# Mutations in a minibinder designed against the bactofilin CcmA

Target, the bacterial protein CcmA: MMRKDQAIDKGDIKAFLGPGSQFEGKLLFDEIVRLDGRFSGEIVSKDTLIVGQEAEIEAEVTVGTLILSGRFKGNIKAGCKVDLRAPARVEGNIETPVLVVEEGVILNSTLHMDGAKKVPVNKTS

Starting binder: SRALVFDPKTESSKEFRKRLRKFYKEEGGGDPVPVVFFYEDENGEPKLAELNVYFDEDGRLVILPIPGKSESITLNLVLQ

Modelled complex:
């Protein structure tokens, strides 16, 4: 019996690590991956990683966007955004141009933000 | 006043969030406001950094760099 939970994941999810799963290694992906289990190692993508509230991640993460509700320890480099949602707990280092922090989040991290950005070509004169 | 100051030694993150939301409403919504964050580095040395902050339409705290500045800061935010 299919549930409407798949409709909640509106993006094109390429992979799903369910609760209770445990993986160790290097995850490379395009588009969207959702992790709800335990992962340790490296995660690399130009697109979106979604970390569910039951997930426990200890990793070196390089992504476009990170949407994080679970427990994270390690280093995050996001090209676009880090979106911390309750009840996320985050430790380590975060490099991102935009950090969103929802009420209910615990953040103990070194944050690096670089305001010297390139002039967007999409602005009109 | 040009920037709000947050010192986790004298104020909880929750108290600061309330002060910031009030300041943000009073200054007129839409534009990020600068916040100076006091923190201690891993050697216990006092440091400060300046970042822009605003609240999105869902009331979530959004942190941005000050244009033209690179900052590294240790953030300890406990938001409930």
């Amino acid at each position: 019996m299919m549930r409407k939970d798949q409709a909640i994941d509106k993006g094109d999810i390429k992979a799903f690590l369910g609760p209770g799963s445990q993986f160790e290694g290097k995850l490379l992906f395009d588009e969207i991956v959702r992790l709800d289990g335990r992962f340790s190692g490296e995660i690399v993508s130009k697109d979106t990683l979604i970390v569910g509230q039951e997930a426990e991640i200890e990793a070196e993460v390089t992504v476009g966007t990170l949407i994080l509700s679970g427990r994270f320890k390690g280093n995050i480099k996001a090209g676009c955004k880090v979106d911390l949602r309750a009840p996320a707990r985050v430790e380590g280092n975060i490099e991102t141009p935009v950090l969103v922090v929802e009420e209910g989040v615990i953040l103990n991290s070194t944050l690096h933000m670089d305001g010297a950005k390139k002039v967007p070509v999409n602005k009109t004169s | 006043s040009r920037a709000l100051v947050f010192d986790p030694k004298t104020e909880s993150s929750k108290e600061f969030r309330k002060r910031l939301r009030k300041f943000y409403k009073e200054e007129g919504g839409g534009d990020p406001v600068p916040v100076v964050f006091f923190y201690e580095d891993e050697n216990g040395e006092p440091k400060l950094a300046e970042l822009n902050v605003y609240f999105d339409e869902d009331g979530r705290l959004v942190i941005l760099p000050i244009p033209g500045k690179s900052e590294s800061i240790t953030l300890n935010l406990v938001l409930q």

The site ran mainly along the target strands between Val98 and Asp114. Binder strand 4 paired with target Leu99 and Val101, while strand 5 paired with target Leu107, Ser109, Leu111 and Met113. Below, residues numbered up to 80 belong to the binder and higher numbers to the target.

All structures were computed, and each effect reflects a model's assessment of the interface, not a measurement. Every step was made on, and compared with, the best design so far, called the template.

1. Ser72Asp, Ile73Trp and Val78Ile altered strand 5, where Ser72 hydrogen-bonded to His112, Ile73 lay against Leu111 and Val78 touched Ile106. Predicted binding was essentially unchanged, and the template was kept. Asp72 sat near the like-charged Asp114, and the Trp73 backbone paired with Met113 instead of Leu111, suggesting that the strand had slipped along its partner.

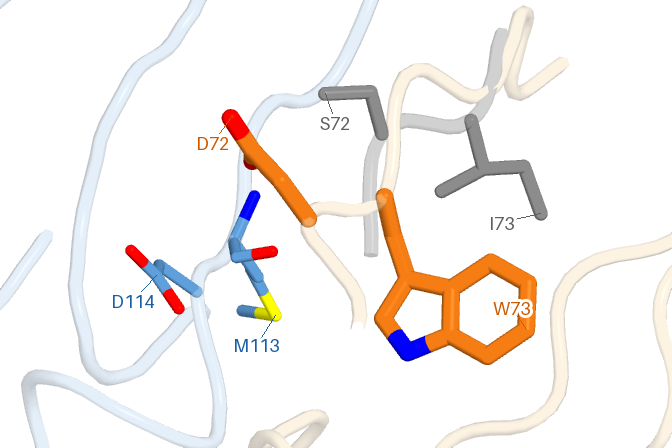
Ile73Trp and Ser72Asp near target Met113 and Asp114, with the old binder laid onto the new pose (old side chains gray, new orange, target blue). Throughout, dashed lines are the polar contacts of just the one model drawn; the text counts only contacts that most of the models share.

2. Arg17Asp, Ser72His and Leu79Tyr replaced residues that formed, respectively, a salt bridge to Glu103, a hydrogen bond to His112 and contacts with Val101 and Glu103. Predicted binding stayed about level, leaving the template in place. Asp17 had no stable partner and His72 only grazed the target, while Tyr79 lay against Val101, Glu103 and Gly104. The salt bridge appeared dispensable in this combination.

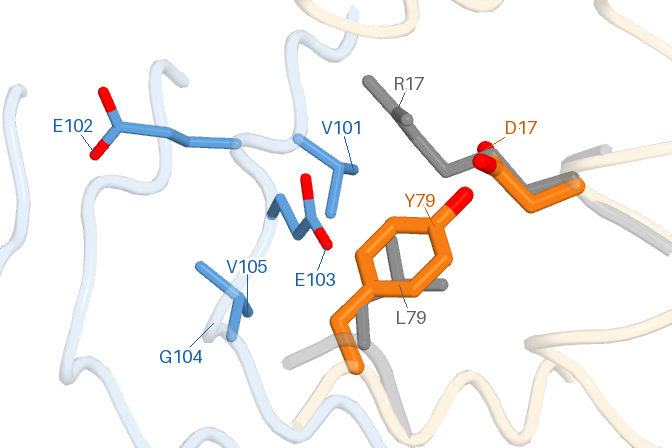
Leu79Tyr and Arg17Asp with target residues Val101 to Val105.

3. Glu71Asp, Leu75Arg and Leu79Val came next. Glu71 had paired with Met113, Leu75 had rested on Leu107 and Leu111, and Leu79 had made backbone bonds to Gly104 and Val105. Predicted binding was reduced, and the mutations were dropped. Arg75 hydrogen-bonded to Thr110, Asp71 approached Asp114, Val79 lost the backbone bonds and the strand pairing shifted. Removing a nonpolar partner from the target leucines plausibly contributed.

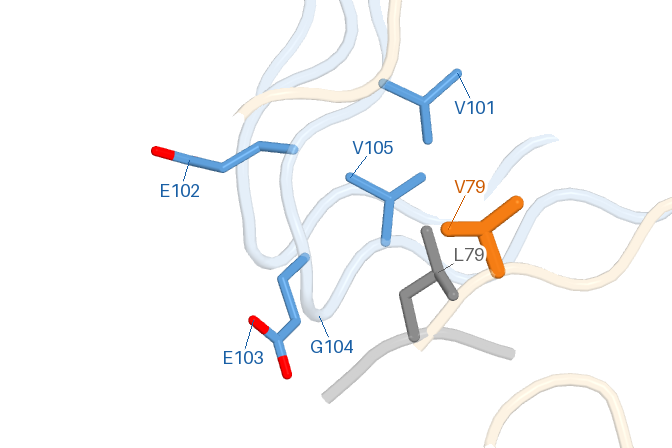
Leu79Val with target residues Val101 to Val105.

4. Arg60Ile replaced an arginine that formed a salt bridge with Asp83, lay near Arg85 and touched Val100 and Glu102. The predicted effect was neutral, so the template stood. Ile60 kept the Val100 and Glu102 contacts. Relief of repulsion from Arg85 may have balanced the lost salt bridge.

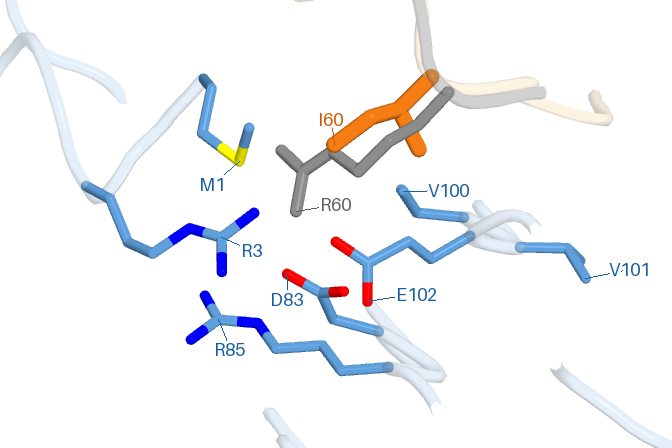
Arg60Ile with target Asp83, Arg85, Val100 and Glu102.

5. Val62Lys, Pro65Tyr and Lys69Thr changed strand 4 and the following loop. Val62 had covered Val100, Pro65 had nestled against Met113, Asp114 and Gly115, and the Lys69 backbone had bonded to Gly115. A large predicted loss followed, and the set was discarded. The binder could not be placed reliably, so its contacts were unknown. A charge against Val100 or a bulky ring replacing the rigid proline could have been responsible.

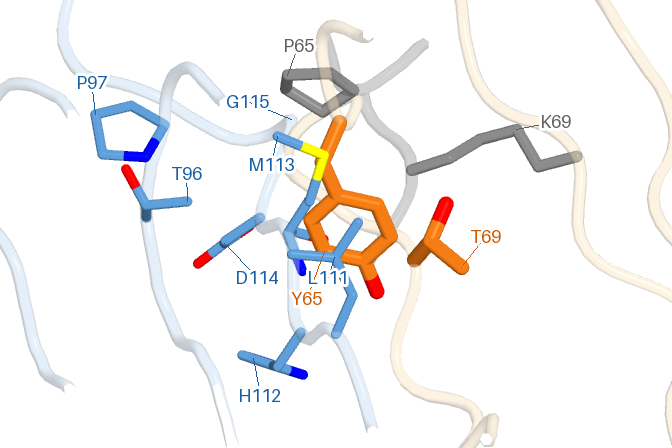
Pro65Tyr and Lys69Thr laid onto the earlier pose, near target Pro97 and Leu111 to Gly115.

6. Lys69Arg, Glu71Gln and Ile73Val involved residues with backbone bonds to Gly115, Met113 and Leu111, respectively. Predicted binding was about the same, and the template was retained. These bonds all persisted, and Val73 still touched Leu111.

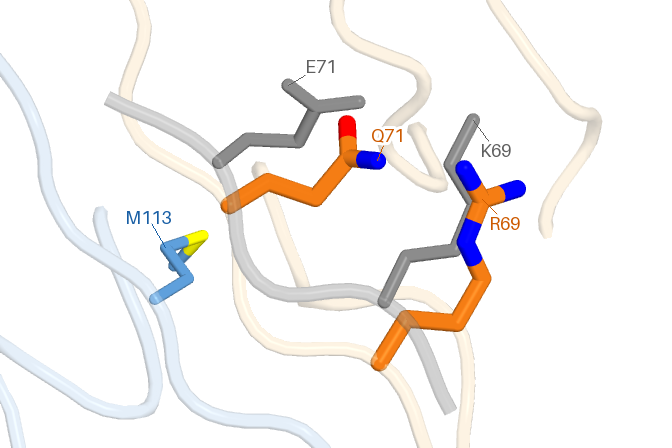
Lys69Arg and Glu71Gln with target Met113.

7. Ile73Val alone shortened the side chain facing Leu111. Predicted binding was improved, and this design became the template. Val73 kept the same contacts, while Leu79 lost its contact with Glu103, neither of which explained the gain. By comparison, Lys69Arg, Glu71Gln or both had apparently masked the benefit in step 6.

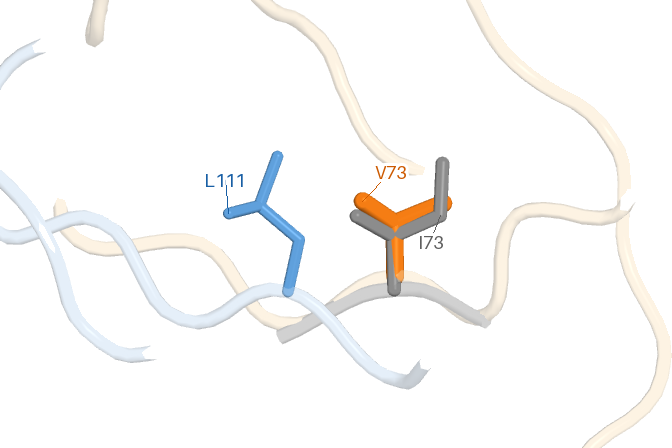
Ile73Val with target Leu111.

8. Leu48Ser, Leu64Gln and Ser72Thr were combined. Leu48 had no lasting target contact, Leu64 touched Val98 and Ser72 hydrogen-bonded to His112. The set was predicted to improve binding and was carried forward. Thr72 kept the hydrogen bond and also pressed against His112, Gln64 brushed Pro97 and Met113, and Ser48 stayed unengaged. Threonine's extra methyl group and preference for strands may have helped, although its effect was not isolated.

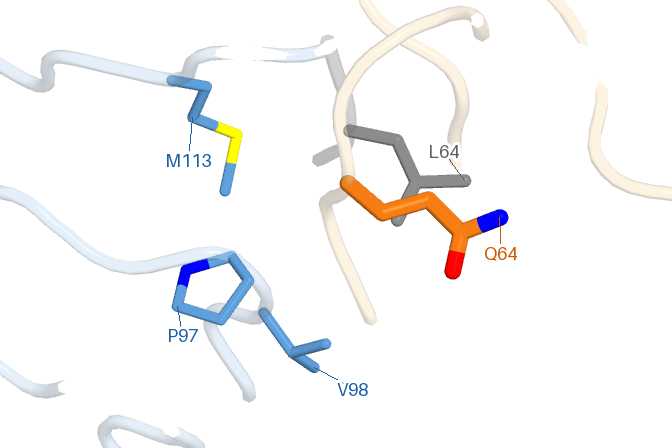
Leu64Gln with target Pro97, Val98 and Met113.

9. Asp31Glu, Lys69Gly and Thr72Lys followed. In the template, Asp31 formed a salt bridge with Lys123, Lys69 bonded to Gly115 and Thr72 engaged His112. The result was a predicted loss, and none was kept. The pose shifted: Glu31 lost its partner, Lys72 moved to Asp114, and the loop gave up its bonds to Gly115 while new ones formed elsewhere with Lys117 and Val119. A more flexible loop or the loss of the His112 contact may have been costly.

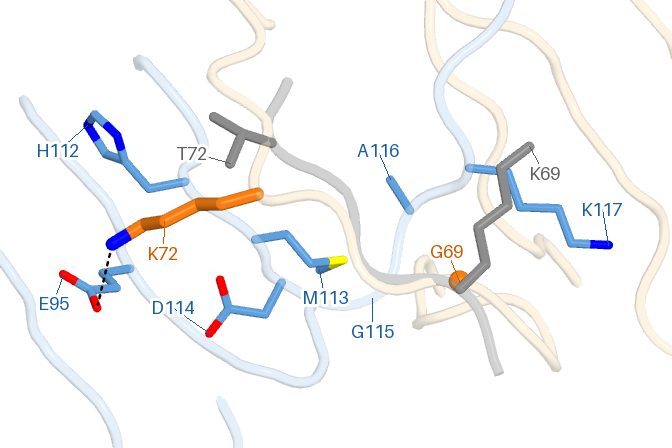
Thr72Lys and Lys69Gly near target His112 to Lys117, with the old binder laid onto the new pose.

10. Glu71Gln alone removed the charge from a residue whose backbone paired with Met113. It was predicted to impair binding and was not adopted. Gln71 retained the pairing, so the contacts offered no explanation, though the result agreed with the masking inferred in step 7.

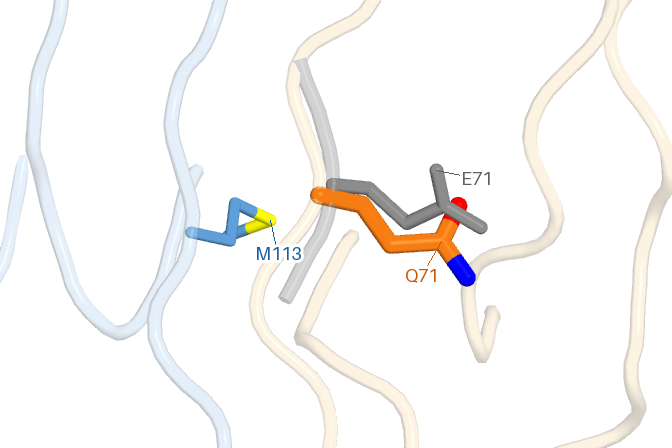
Glu71Gln with target Met113.

11. Leu51Lys, Ile63Met and Leu79Glu replaced three nonpolar residues. Leu51 had touched Met113, Ile63 had touched Leu99 and Met113, and Leu79 had bonded to Gly104 and Val105. Predicted binding was sharply reduced, and the template stood. Lys51 remained against Met113, Met63 exchanged Met113 for Leu111, and Glu79 lost the backbone bonds and lay near Glu103. Charge on a nonpolar patch and repulsion between acids were both plausible causes.

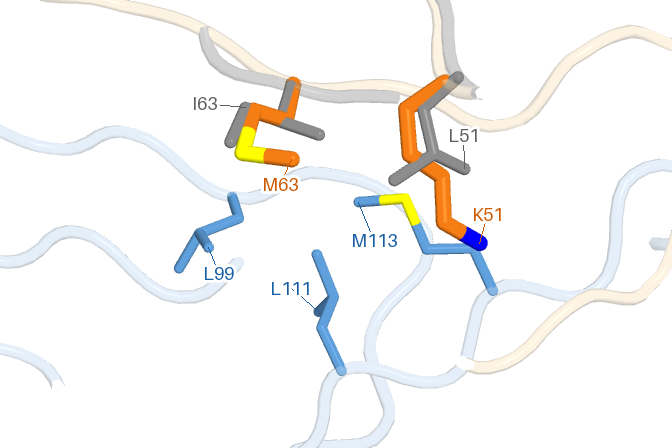
Ile63Met and Leu51Lys with target Leu99, Leu111 and Met113.

12. Phe6Tyr and Tyr39Phe, at positions without stable target contacts, accompanied Glu71Gln opposite Met113. Predicted binding was reduced, and the set was dropped. Both rings stayed off the interface. Gln71 added a backbone hydrogen bond to His112, while Thr72 lost its packing there. Given step 10, Glu71Gln could have accounted for the loss.

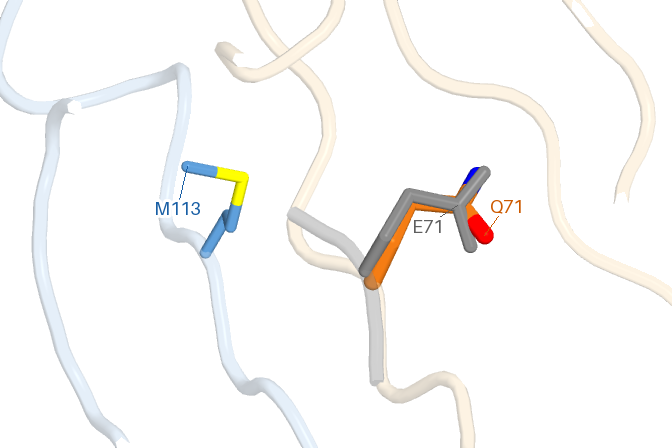
Glu71Gln beside target Met113.

13. Glu57Lys reversed the charge of a loop residue with no persistent target partner. Predicted binding was effectively unchanged, and Glu57 was kept. Lys57 found no partner either, which probably explained the tolerance.

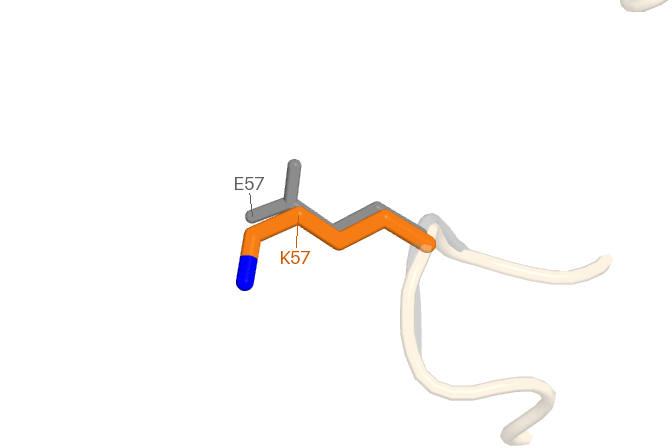
Glu57Lys, with no target residue close enough to draw.

14. Asp56Asn, Glu71Gln and Leu77Met were made together. Asp56 had skimmed Val100, Glu71 had paired with Met113, and Leu77 had both paired with and leaned on Leu107. The predicted loss was large, and the template remained. Met77 kept the backbone bond but not the packing, and the Asn76–Asn108 and Gln80–Ile106 contacts disappeared. Because the loss exceeded that from Glu71Gln alone, a poorer fit against Leu107 probably contributed, although Asp56Asn could not be excluded.

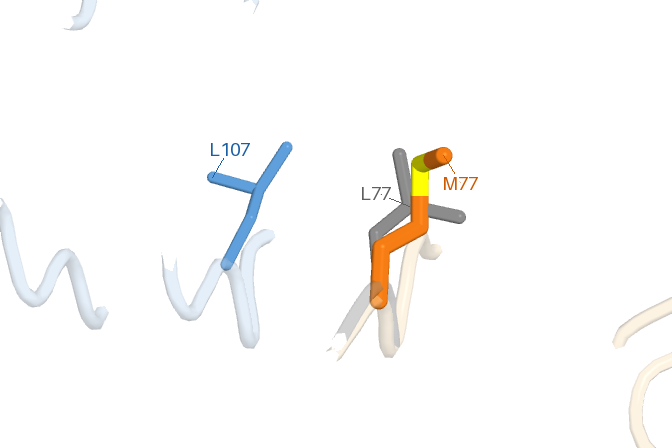
Leu77Met with target Leu107.

15. Leu51Ile, Asn76Ser and Val78Leu altered the partners of Met113, Asn108 and Ile106, respectively. They were predicted to impair binding and were set aside. Ile51 lost Met113, Ser76 made only glancing contacts, Leu78 moved to Asn108, and Leu79 lost its backbone bonds. Side-chain shape thus seemed to matter even when nonpolar character was preserved.

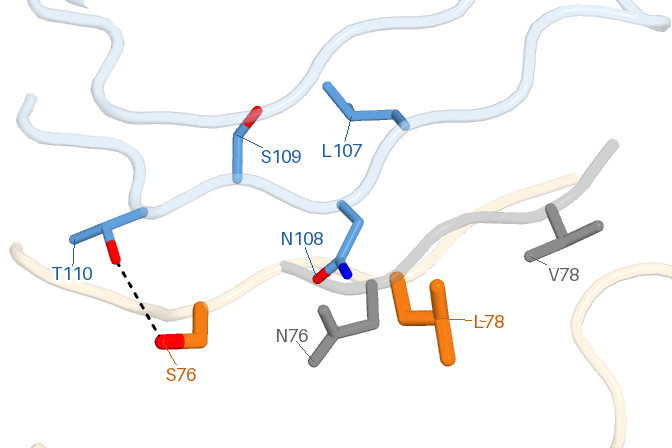
Val78Leu and Asn76Ser near target Leu107 to Thr110, with the old binder laid onto the new pose.

16. Thr10Glu added a charge at a loop position that did not engage the target. There was no clear predicted gain or loss, and the template was kept. Glu10 likewise made no stable contact, the likely reason for its neutrality.

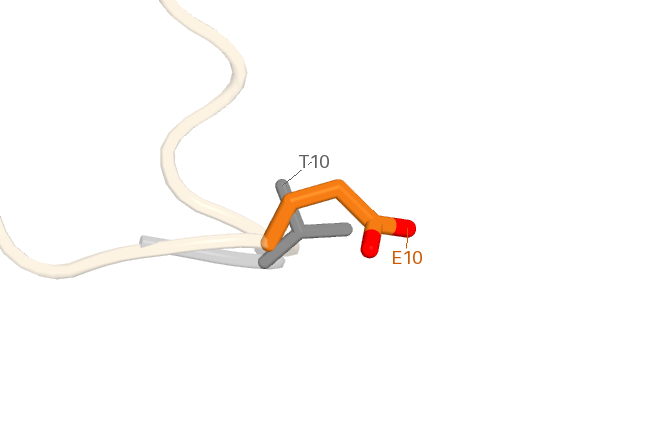
Thr10Glu, with no target residue within drawing range.

17. Tyr54Ser, Lys69Gln and Thr74Lys were introduced together. Tyr54 lacked a regular target partner, Lys69 bonded to Gly115 and Thr74 hydrogen-bonded to Thr110. A predicted gain made this the new template. Gln69 kept the backbone bond, Ser54 remained unengaged and Lys74 only brushed Ser109 and Thr110. Elsewhere, Gln64 settled against Val98 and Asn76 lost its bond to Asn108. The Val98 contact may have helped, but the contacts did not clearly explain the gain.

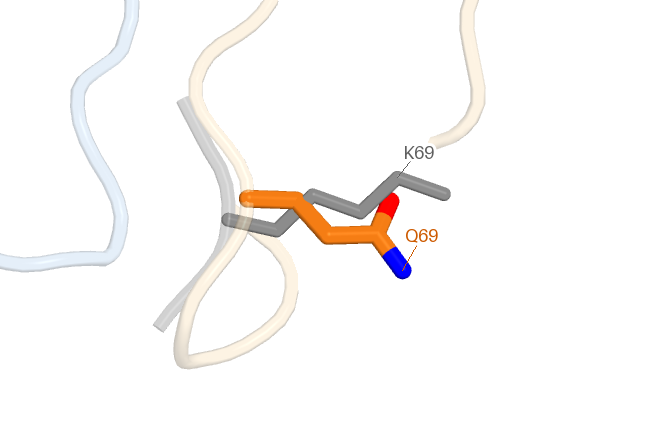
Lys69Gln, with no target residue near enough to be drawn.

18. Ile66Val, Glu71Val and Asn76Ser changed residues that, respectively, grazed Gly115, paired with Met113 and lightly touched Leu107 and Asn108. Predicted binding was about unchanged, and the template was retained. Val71 added packing against Met113 and a backbone bond to His112, and Ser76 hydrogen-bonded to Asn108. These additions may have offset the removal of Glu71, whose charge was apparently not essential.

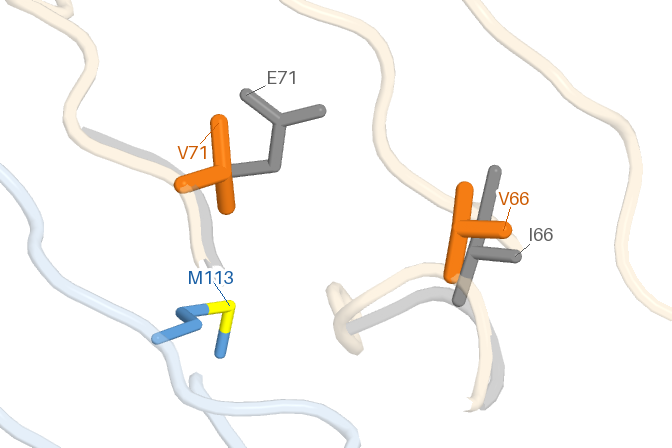
Glu71Val and Ile66Val with target Met113.

The best design came from step 17 and carried Leu48Ser, Tyr54Ser, Leu64Gln, Lys69Gln, Ser72Thr, Ile73Val and Thr74Lys. Its predicted binding was greatly improved over the start, and its interface was modelled with confidence.

Final binder: SRALVFDPKTESSKEFRKRLRKFYKEEGGGDPVPVVFFYEDENGEPKSAELNVSFDEDGRLVIQPIPGQSETVKLNLVLQ

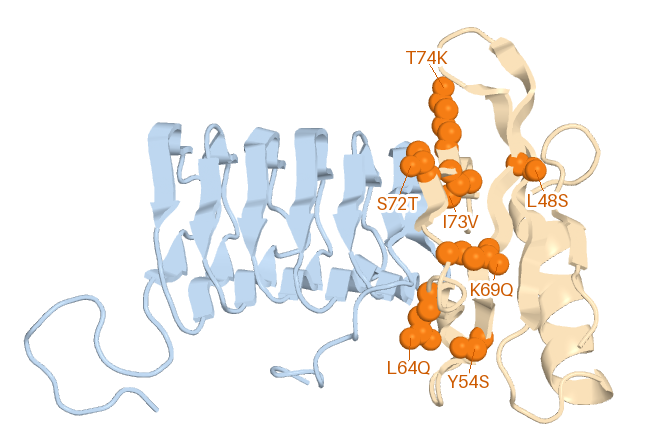
The final complex, with the target pale blue, the binder pale orange and side chains that differ from the start as orange spheres.

Overall, the predictions favored a binder that paired its backbone with the target strands and covered their nonpolar side chains with well-fitting aliphatic residues. Binder Val73, Leu75 and Leu77 met target Leu111 and Leu107, Val78 met Ile106, Val62 met Val100, and Leu51, Ile63 and Pro65 gathered around Met113. Single mutations supported valine over isoleucine at 73 and glutamate over glutamine at 71. Threonine at 72, facing His112, and glutamine at 64 and 69 were favored only within combinations.

The salt bridges from binder positions 17 and 60 appeared replaceable, and positions 10 and 57 tolerated charge changes. The predictions disfavored sets that put charges at 51, 62, 75 or 79, tyrosine at 65 or glycine at 69, or that reshaped the nonpolar side chains at 51, 63, 77 or 78, although none of these mutations was tested alone.